# Shaping a nanobody against an acyl-CoA thioesterase

The starting design was a nanobody (VHH) that could not be placed with confidence on its target, an acyl-CoA thioesterase from Actinomycetota. Every binding verdict here rests on a computed assessment of predicted structures, with nothing measured.

Target sequence: MTTFVHRLRVRYSECDQQGVVFNGQYLFFYDVAFTELFRDRIGPYPEIVERGYDLVVAEARLRFVEGARFDEELDIEVPVEHLGTTSMIVRPVFRVGERLIADGEVRHVFVDPKTLTKTPMPDDFREALSR

Starting nanobody: EVQLVESGGGLVQPGGSLTLSCAASGFTVSTAGMAWYRQAPGKKRELVAGVGFTGIKAYMDSVKGRFTISRDNAKNSVYLQMNSLRAEDTAVYYCAAKLADSGGFQYWGQGTLVTVSS

Computed backbone of the complex, before any changes:
């Protein structure tokens, strides 16, 4: 089992006047990394939606240790901790090299994209996300 | 071609409310990270509020509880409801979009001016 990692470079638009990433920005970084997890394991997210599945965030918690800075490369580890019937829990970790930047816990719920009602995770998604 | 067009800016008294709109074309807002930034004269643009591809929302501390970002997929638009406005909220407000690539917002609107003054 290998934890998925997405790397991105911090841009000016993501930083305050001192060149430090706004804390709220880490949720956007996670959002990108999460969709890239799906691309890596299952396929492009728009195709998943076309198949009748979407995910919504039910709960999100982030702990901020220190700020990443403009032009640093941020590694976003996206370990899937739990796969329930309709839900999944991810425990993201944000790093710049060996420096721990932030970590957290995000609970996602599978839904029908049209009605936003809960739907069971299909077996092939469960298998792909368990790798 | 990707375009973002902001509207709804204007002059408002302190304590007042304003709704900003961002109409998007060339992509679907439900497949993108969408944000509002603002820039006061002589200052760098700063993130005000955002909604991620998965629906997760983020706000700068000074606007939490006063501003609400929302997305209307049927109108392919993003809104910023601004309540309890203060003089320090005076700025040009920009809509920005991040299409499912590495970090940063790639597309920006022209901006709409919000002035909070008596």
């Amino acid at each position: 089992m290998t934890t998925f990692v997405h790397r991105l470079r911090v841009r000016y638009s993501e930083c305050d006047q001192q060149g430090v990433v706004f804390n709220g920005q880490y949720l956007f970084f996670y959002d990108v990394a999460f969709t890239e997890l799906f691309r890596d394991r299952i396929g492009p997210y728009p195709e998943i939606v076309e198949r009748g599945y979407d995910l919504v965030v039910a709960e999100a918690r982030l702990r901020f240790v220190e700020g990443a800075r403009f032009d640093e490369e941020l590694d976003i580890e996206v370990p899937v901790e739990h796969l329930g019937t309709t839900s999944m829990i991810v425990r993201p970790v944000f790093r710049v090299g060996e420096r721990l930047i932030a970590d957290g816990e995000v609970r996602h719920v599978f839904v029908d994209p049209k009605t936003l009602t809960k739907t069971p995770m299909p077996d092939d998604f469960r298998e792909a996300l368990s790798r | 071609e990707v375009q973002l067009v902001e509207s709804g800016g204007g002059l408002v008294q302190p304590g007042g409310s304003l709704t900003l709109s961002c109409a998007a074309s060339g992509f679907t807002v439900s497949t993108a990270g969408m944000a509002w930034y603002r820039q006061a004269p002589g200052k760098k643009r700063e993130l005000v509020a955002g909604v991620g591809f998965t629906g997760i929302k983020a706000y700068m501390d000074s606007v939490k509880g006063r501003f609400t970002i929302s997305r209307d997929n049927a109108k392919n638009s993003v809104y910023l409801q601004m309540n309890s406005l203060r003089a320090e909220d005076t700025a040009v407000y920009y809509c920005a979009a991040k299409l499912a690539d590495s970090g940063g917002f790639q597309y920006w609107g022209q901006g709409t001016l919000v002035t909070v003054s008596s």

Residues are numbered sequentially along each chain, not by an antibody scheme. Each mutant was made from the working design, the best binder so far, and compared with it.

## CDR2 and the helix around target Phe28

Swapping alanine 58 to valine in CDR2 was predicted to be favorable for binding, and it was kept. The binder now took up a defined position, with Val58 against target Gly24, Leu27 and Phe28. Valine's branched side chain probably covered this hydrophobic patch better than alanine's lone methyl group.

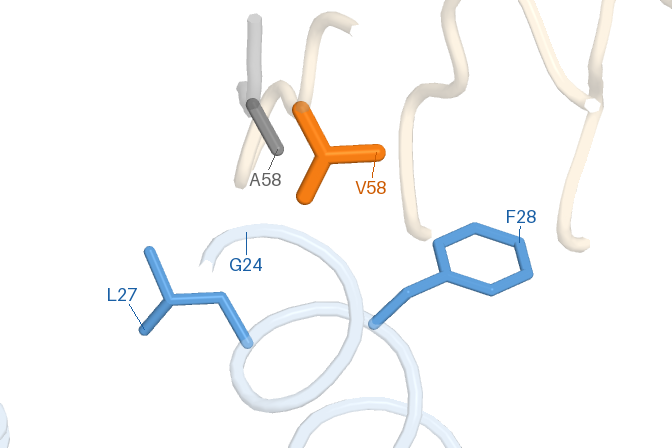
Alanine 58 to valine, with the old side chain gray, the new one orange, and target Gly24, Leu27 and Phe28 blue. In every panel, a dashed line is a polar contact in that particular model; the text goes by what most predictions agree on, which may be fewer bonds.

Changing glycine 33 to alanine in CDR1 and lysine 98 to arginine in CDR3 rendered the binder more potent in the prediction, and both were carried forward. Position 33 still grazed target Phe28, and position 98 still lay on target Val32. Binder Leu47 gained contact with target Phe28, while binder Tyr37 and Val58 left target Ser13 and Gly24, respectively. Neither swap could be credited alone.

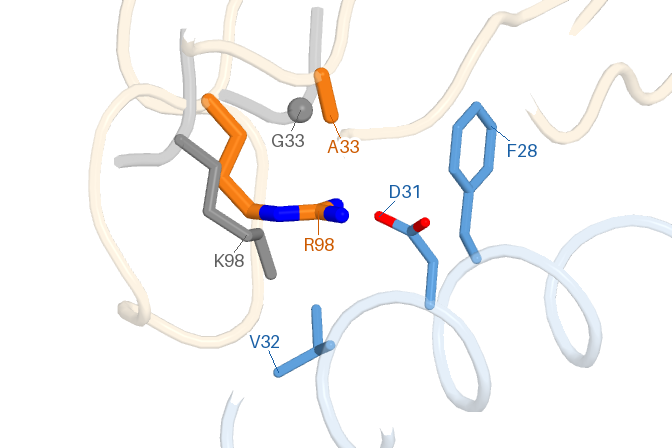
Lysine 98 to arginine and glycine 33 to alanine, with target Phe28, Asp31 and Val32.

What alanine 35 to glycine in CDR1 produced was far weaker predicted binding, so alanine stayed. It had only brushed target Phe28, yet without it the binder had no reliable placement. The missing methyl group and glycine's flexibility may have loosened the binding surface.

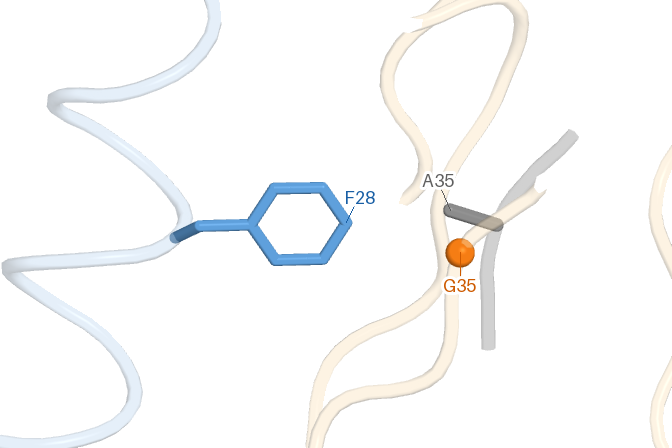
Alanine 35 to glycine, beside target Phe28.

## CDR2 around target Asp31

What phenylalanine 53 to isoleucine with valine 58 to asparagine did to modelled binding was essentially nothing, and neither was adopted. Ile53 kept the backbone hydrogen bond to target Asp31 and the contact with Thr35, but traded packing on Asp31 for Tyr45. Asn58 lost target Phe28, lay against Gly24 and Leu27, and hydrogen-bonded to the Gly24 backbone. Gains and losses may have cancelled.

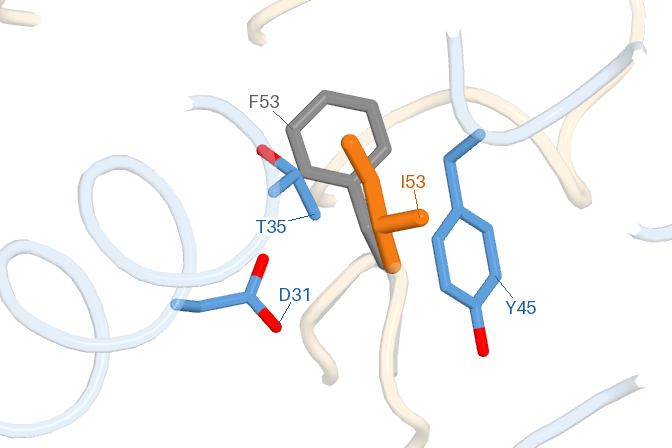
Phenylalanine 53 to isoleucine, with target Asp31, Thr35 and Tyr45.

Isoleucine 56 to tyrosine was computed to be strongly unfavorable for binding and was dropped. Ile56 had nestled among target Leu27, Asp31 and Val57, whereas the mutant found no convincing position. Tyrosine's long, rigid side chain was probably too large for that space.

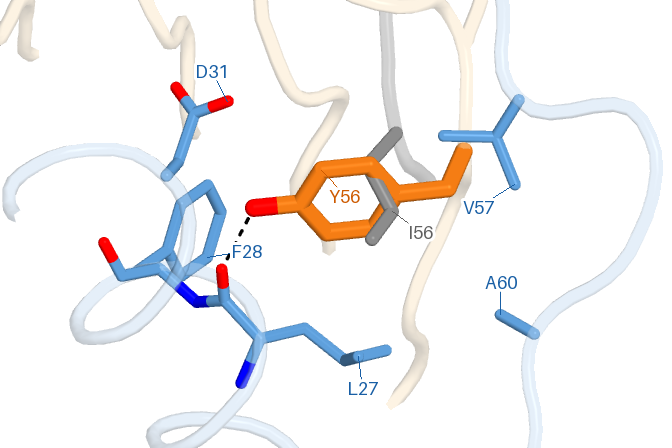
Isoleucine 56 to tyrosine, among target Leu27, Phe28, Asp31, Val57 and Ala60.

Valine 51 to leucine in CDR2, together with phenylalanine 105 to leucine in CDR3, left the binder far less potent as modelled, and both were discarded. Val51 had skimmed target Phe28 and binder Phe105 had rested against it; afterward, the binder's placement was uncertain. Crowding at 51, the lost aromatic ring at 105, or both could have been responsible.

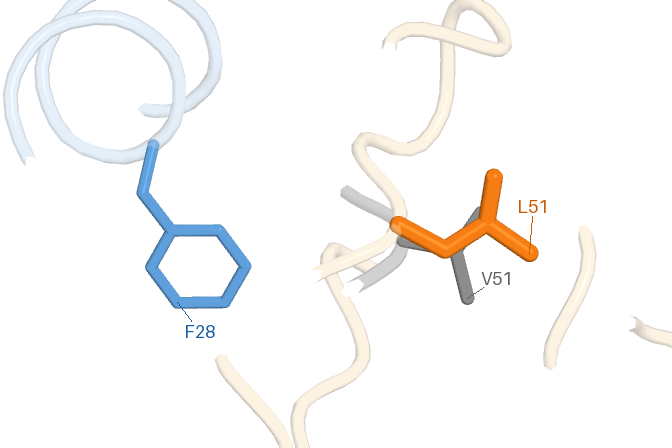
Valine 51 to leucine, near target Phe28.

Phenylalanine 53 to leucine produced tighter predicted binding and entered the working design. Leu53 retained the backbone hydrogen bond to target Asp31 and the contact with Thr35, while its other packing partner changed from Asp31 to Pro46. Binder Val58 regained target Gly24, and binder Asp101 formed a salt bridge with target Arg39. Leucine's shape may have let the loops settle more comfortably.

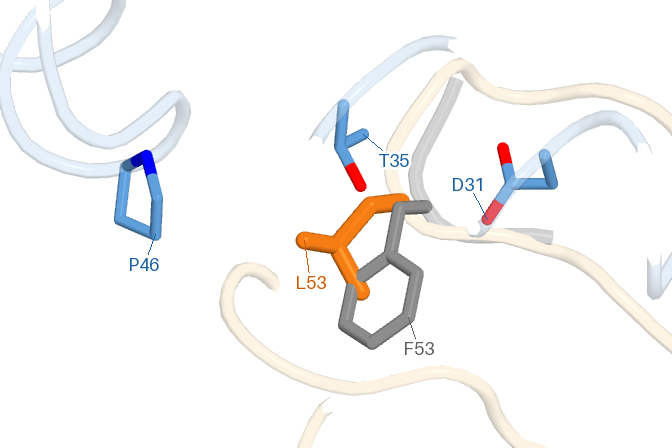
Phenylalanine 53 to leucine, with target Asp31, Thr35 and Pro46.

What glycine 52 to arginine did to expected binding was reduce it sharply, so glycine remained. Gly52 had lain just within reach of target Phe28 and Asp31, and the mutant could not be placed reliably. There was probably no room for a long side chain so close to the helix.

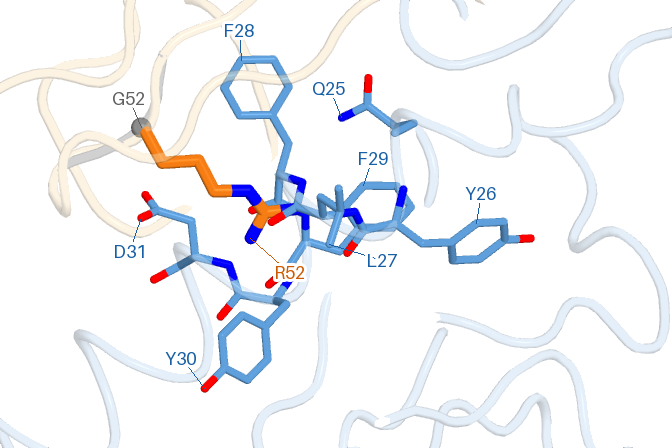
Glycine 52 to arginine, with the mutant laid onto the earlier design's pose beside target Gln25 through Asp31.

## CDR3 and the target's charged residues

Aspartate 101 to leucine was unfavorable for predicted binding and was not kept. Leucine still touched target Glu36 and removed the like-charge pairing there, but it gave up the salt bridge to target Arg39. That attraction apparently outweighed the repulsion.

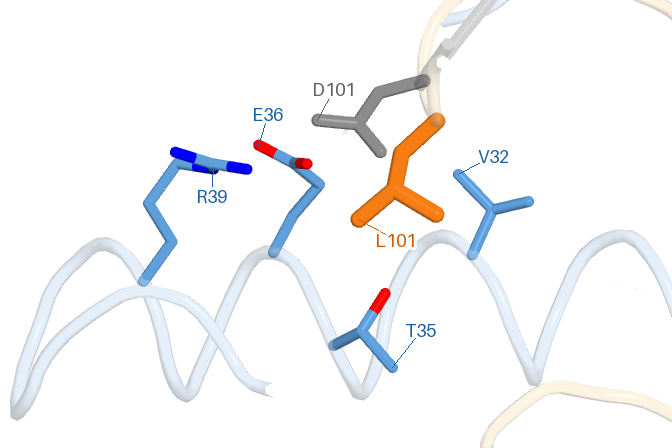
Aspartate 101 to leucine, with target Val32, Thr35, Glu36 and Arg39.

Phenylalanine 105 to glutamate rendered the binder much less potent by computation and was rejected. Position 105 left target Phe28 for a glancing contact with Arg11, and the binder shifted, losing packing on target Gly24, Glu36 and Pro46. Binder Lys44 gained a hydrogen bond to the target Asp16 backbone, and binder Arg98 paired with target Glu14 while approaching the like-charged Arg11. The new polar contacts seemingly could not replace the aromatic packing.

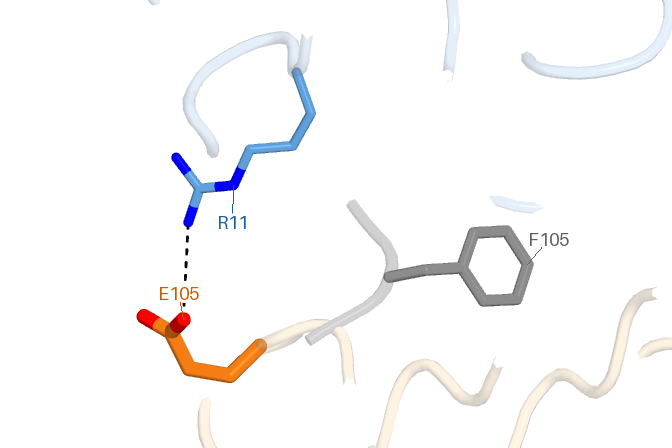
Phenylalanine 105 to glutamate near target Arg11, with the old binder laid onto the new pose.

What serine 102 to glutamate produced was essentially unaltered predicted binding, and serine stayed. Ser102 had only grazed target Arg11, and Glu102 found no lasting partner, while binder Leu53 lost target Pro46. A nearby opposite charge did not guarantee a salt bridge.

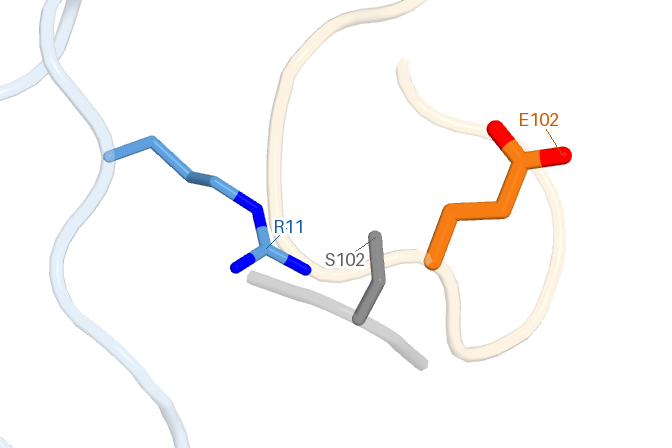
Serine 102 to glutamate, near target Arg11.

## Along CDR2

Relative to the working design, valine 58 to phenylalanine greatly reduced modelled binding, so valine was retained. The ring touched target Gly24 and Phe28 but lost Leu27. Binder Ala35, Leu53 and Asp101 also lost their respective interactions with target Phe28, Pro46 and Arg39. With valine beating alanine and asparagine tolerated in a double mutant, this position seemed to suit a medium-sized side chain.

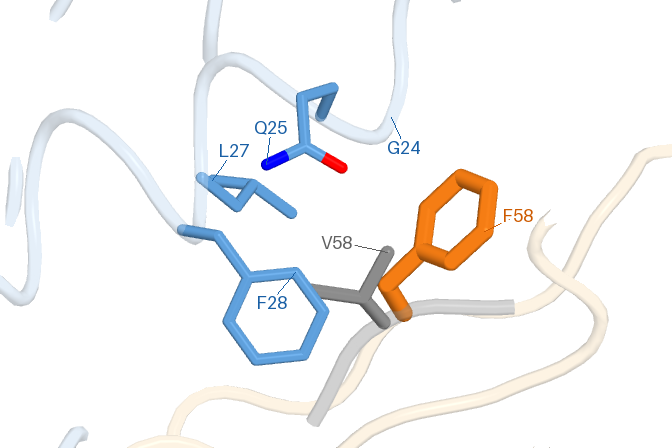
Valine 58 to phenylalanine, with target Gly24, Gln25, Leu27 and Phe28.

Leucine 53 to serine with threonine 54 to arginine was predicted to be highly unfavorable for binding, and the pair was dropped. Leu53 had covered target Thr35 and Pro46, while binder Thr54 had touched target Phe34 and hydrogen-bonded to Asp31 through both backbone and side chain. The mutant had no dependable placement. Serine may have offered too little packing, or arginine too much bulk.

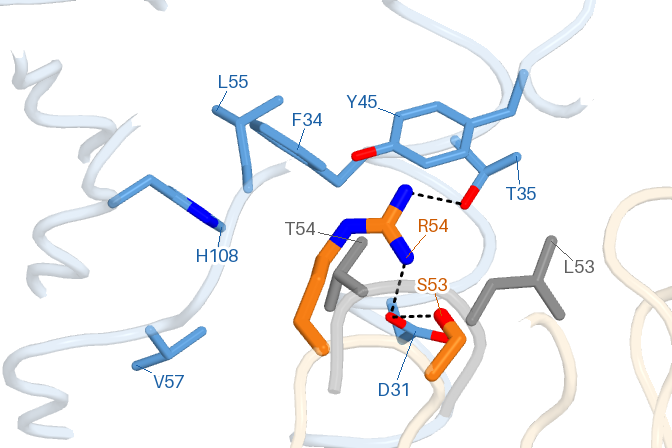
Threonine 54 to arginine and leucine 53 to serine, with target residues including Asp31, Phe34, Thr35 and His108.

Lysine 57 to leucine made the binder more potent in the prediction and was carried forward. Both side chains made only marginal contact with target Leu27, so the contacts did not explain the gain.

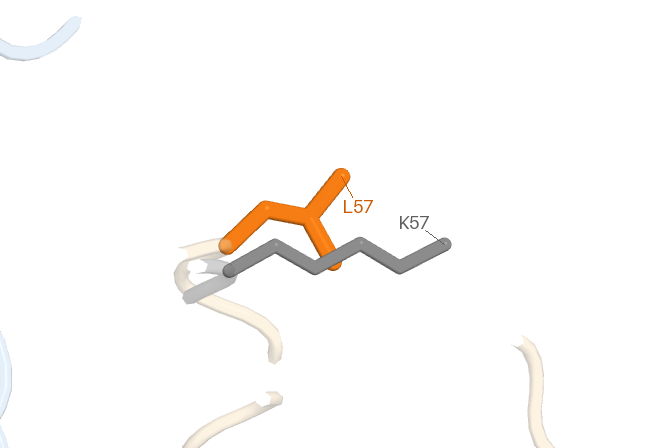
Lysine 57 to leucine, with no target residue close enough to be drawn.

## CDR3 and the target's N-terminal segment

What glycine 103 to aspartate and glutamine 106 to aspartate produced together was tighter computed binding, and both were kept. Gly103 had skimmed target Arg11, Glu14 and Val32; Asp103 instead hydrogen-bonded to target His6 and lay against Leu8. Gln106 had lacked a steady partner, whereas Asp106 formed a salt bridge with target Arg11. Binder Ala100 also gained a backbone hydrogen bond to target Arg39. These polar pairings plausibly anchored CDR3, though neither swap was tested alone.

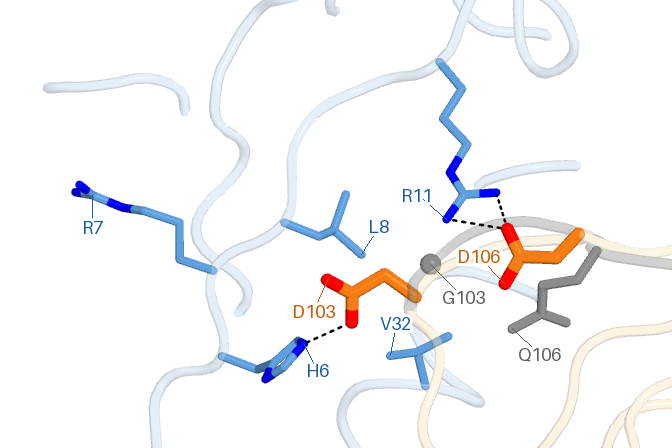
Glycine 103 to aspartate and glutamine 106 to aspartate, with target His6, Arg7, Leu8, Arg11 and Val32.

## The whole interface

That mutant was the best overall, with a confidently modelled interface and far better predicted binding than the start. It carried Ala33, Leu53, Leu57, Val58, Arg98, Asp103 and Asp106.

Final nanobody: EVQLVESGGGLVQPGGSLTLSCAASGFTVSTAAMAWYRQAPGKKRELVAGVGLTGILVYMDSVKGRFTISRDNAKNSVYLQMNSLRAEDTAVYYCAARLADSDGFDYWGQGTLVTVSS

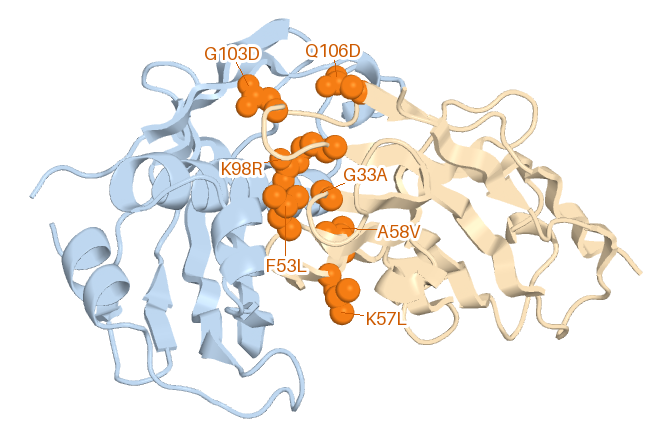
The final complex, with the target pale blue, the binder pale orange, and side chains that differ from the start as orange spheres.

The predictions favored a close-fitting hydrophobic center. Binder Ala35, Leu47, Val58 and aromatic Phe105 surrounded target Phe28, Ile56 fitted against target Leu27 and Val57, and Leu53 ended up on target Thr35 and Tyr45. Target Asp31 took hydrogen bonds from binder Thr54 and the Leu53 backbone, plus a salt bridge from Arg98.

Around that center, they favored aspartate at binder position 101, the aspartate pair at 103 and 106 facing target His6 and Arg11, and leucine at 57. They disfavored large side chains at binder positions 52, 56 and 58, glycine at 35, glutamate at 105, and the paired swaps tried at 51 and 105 and at 53 and 54.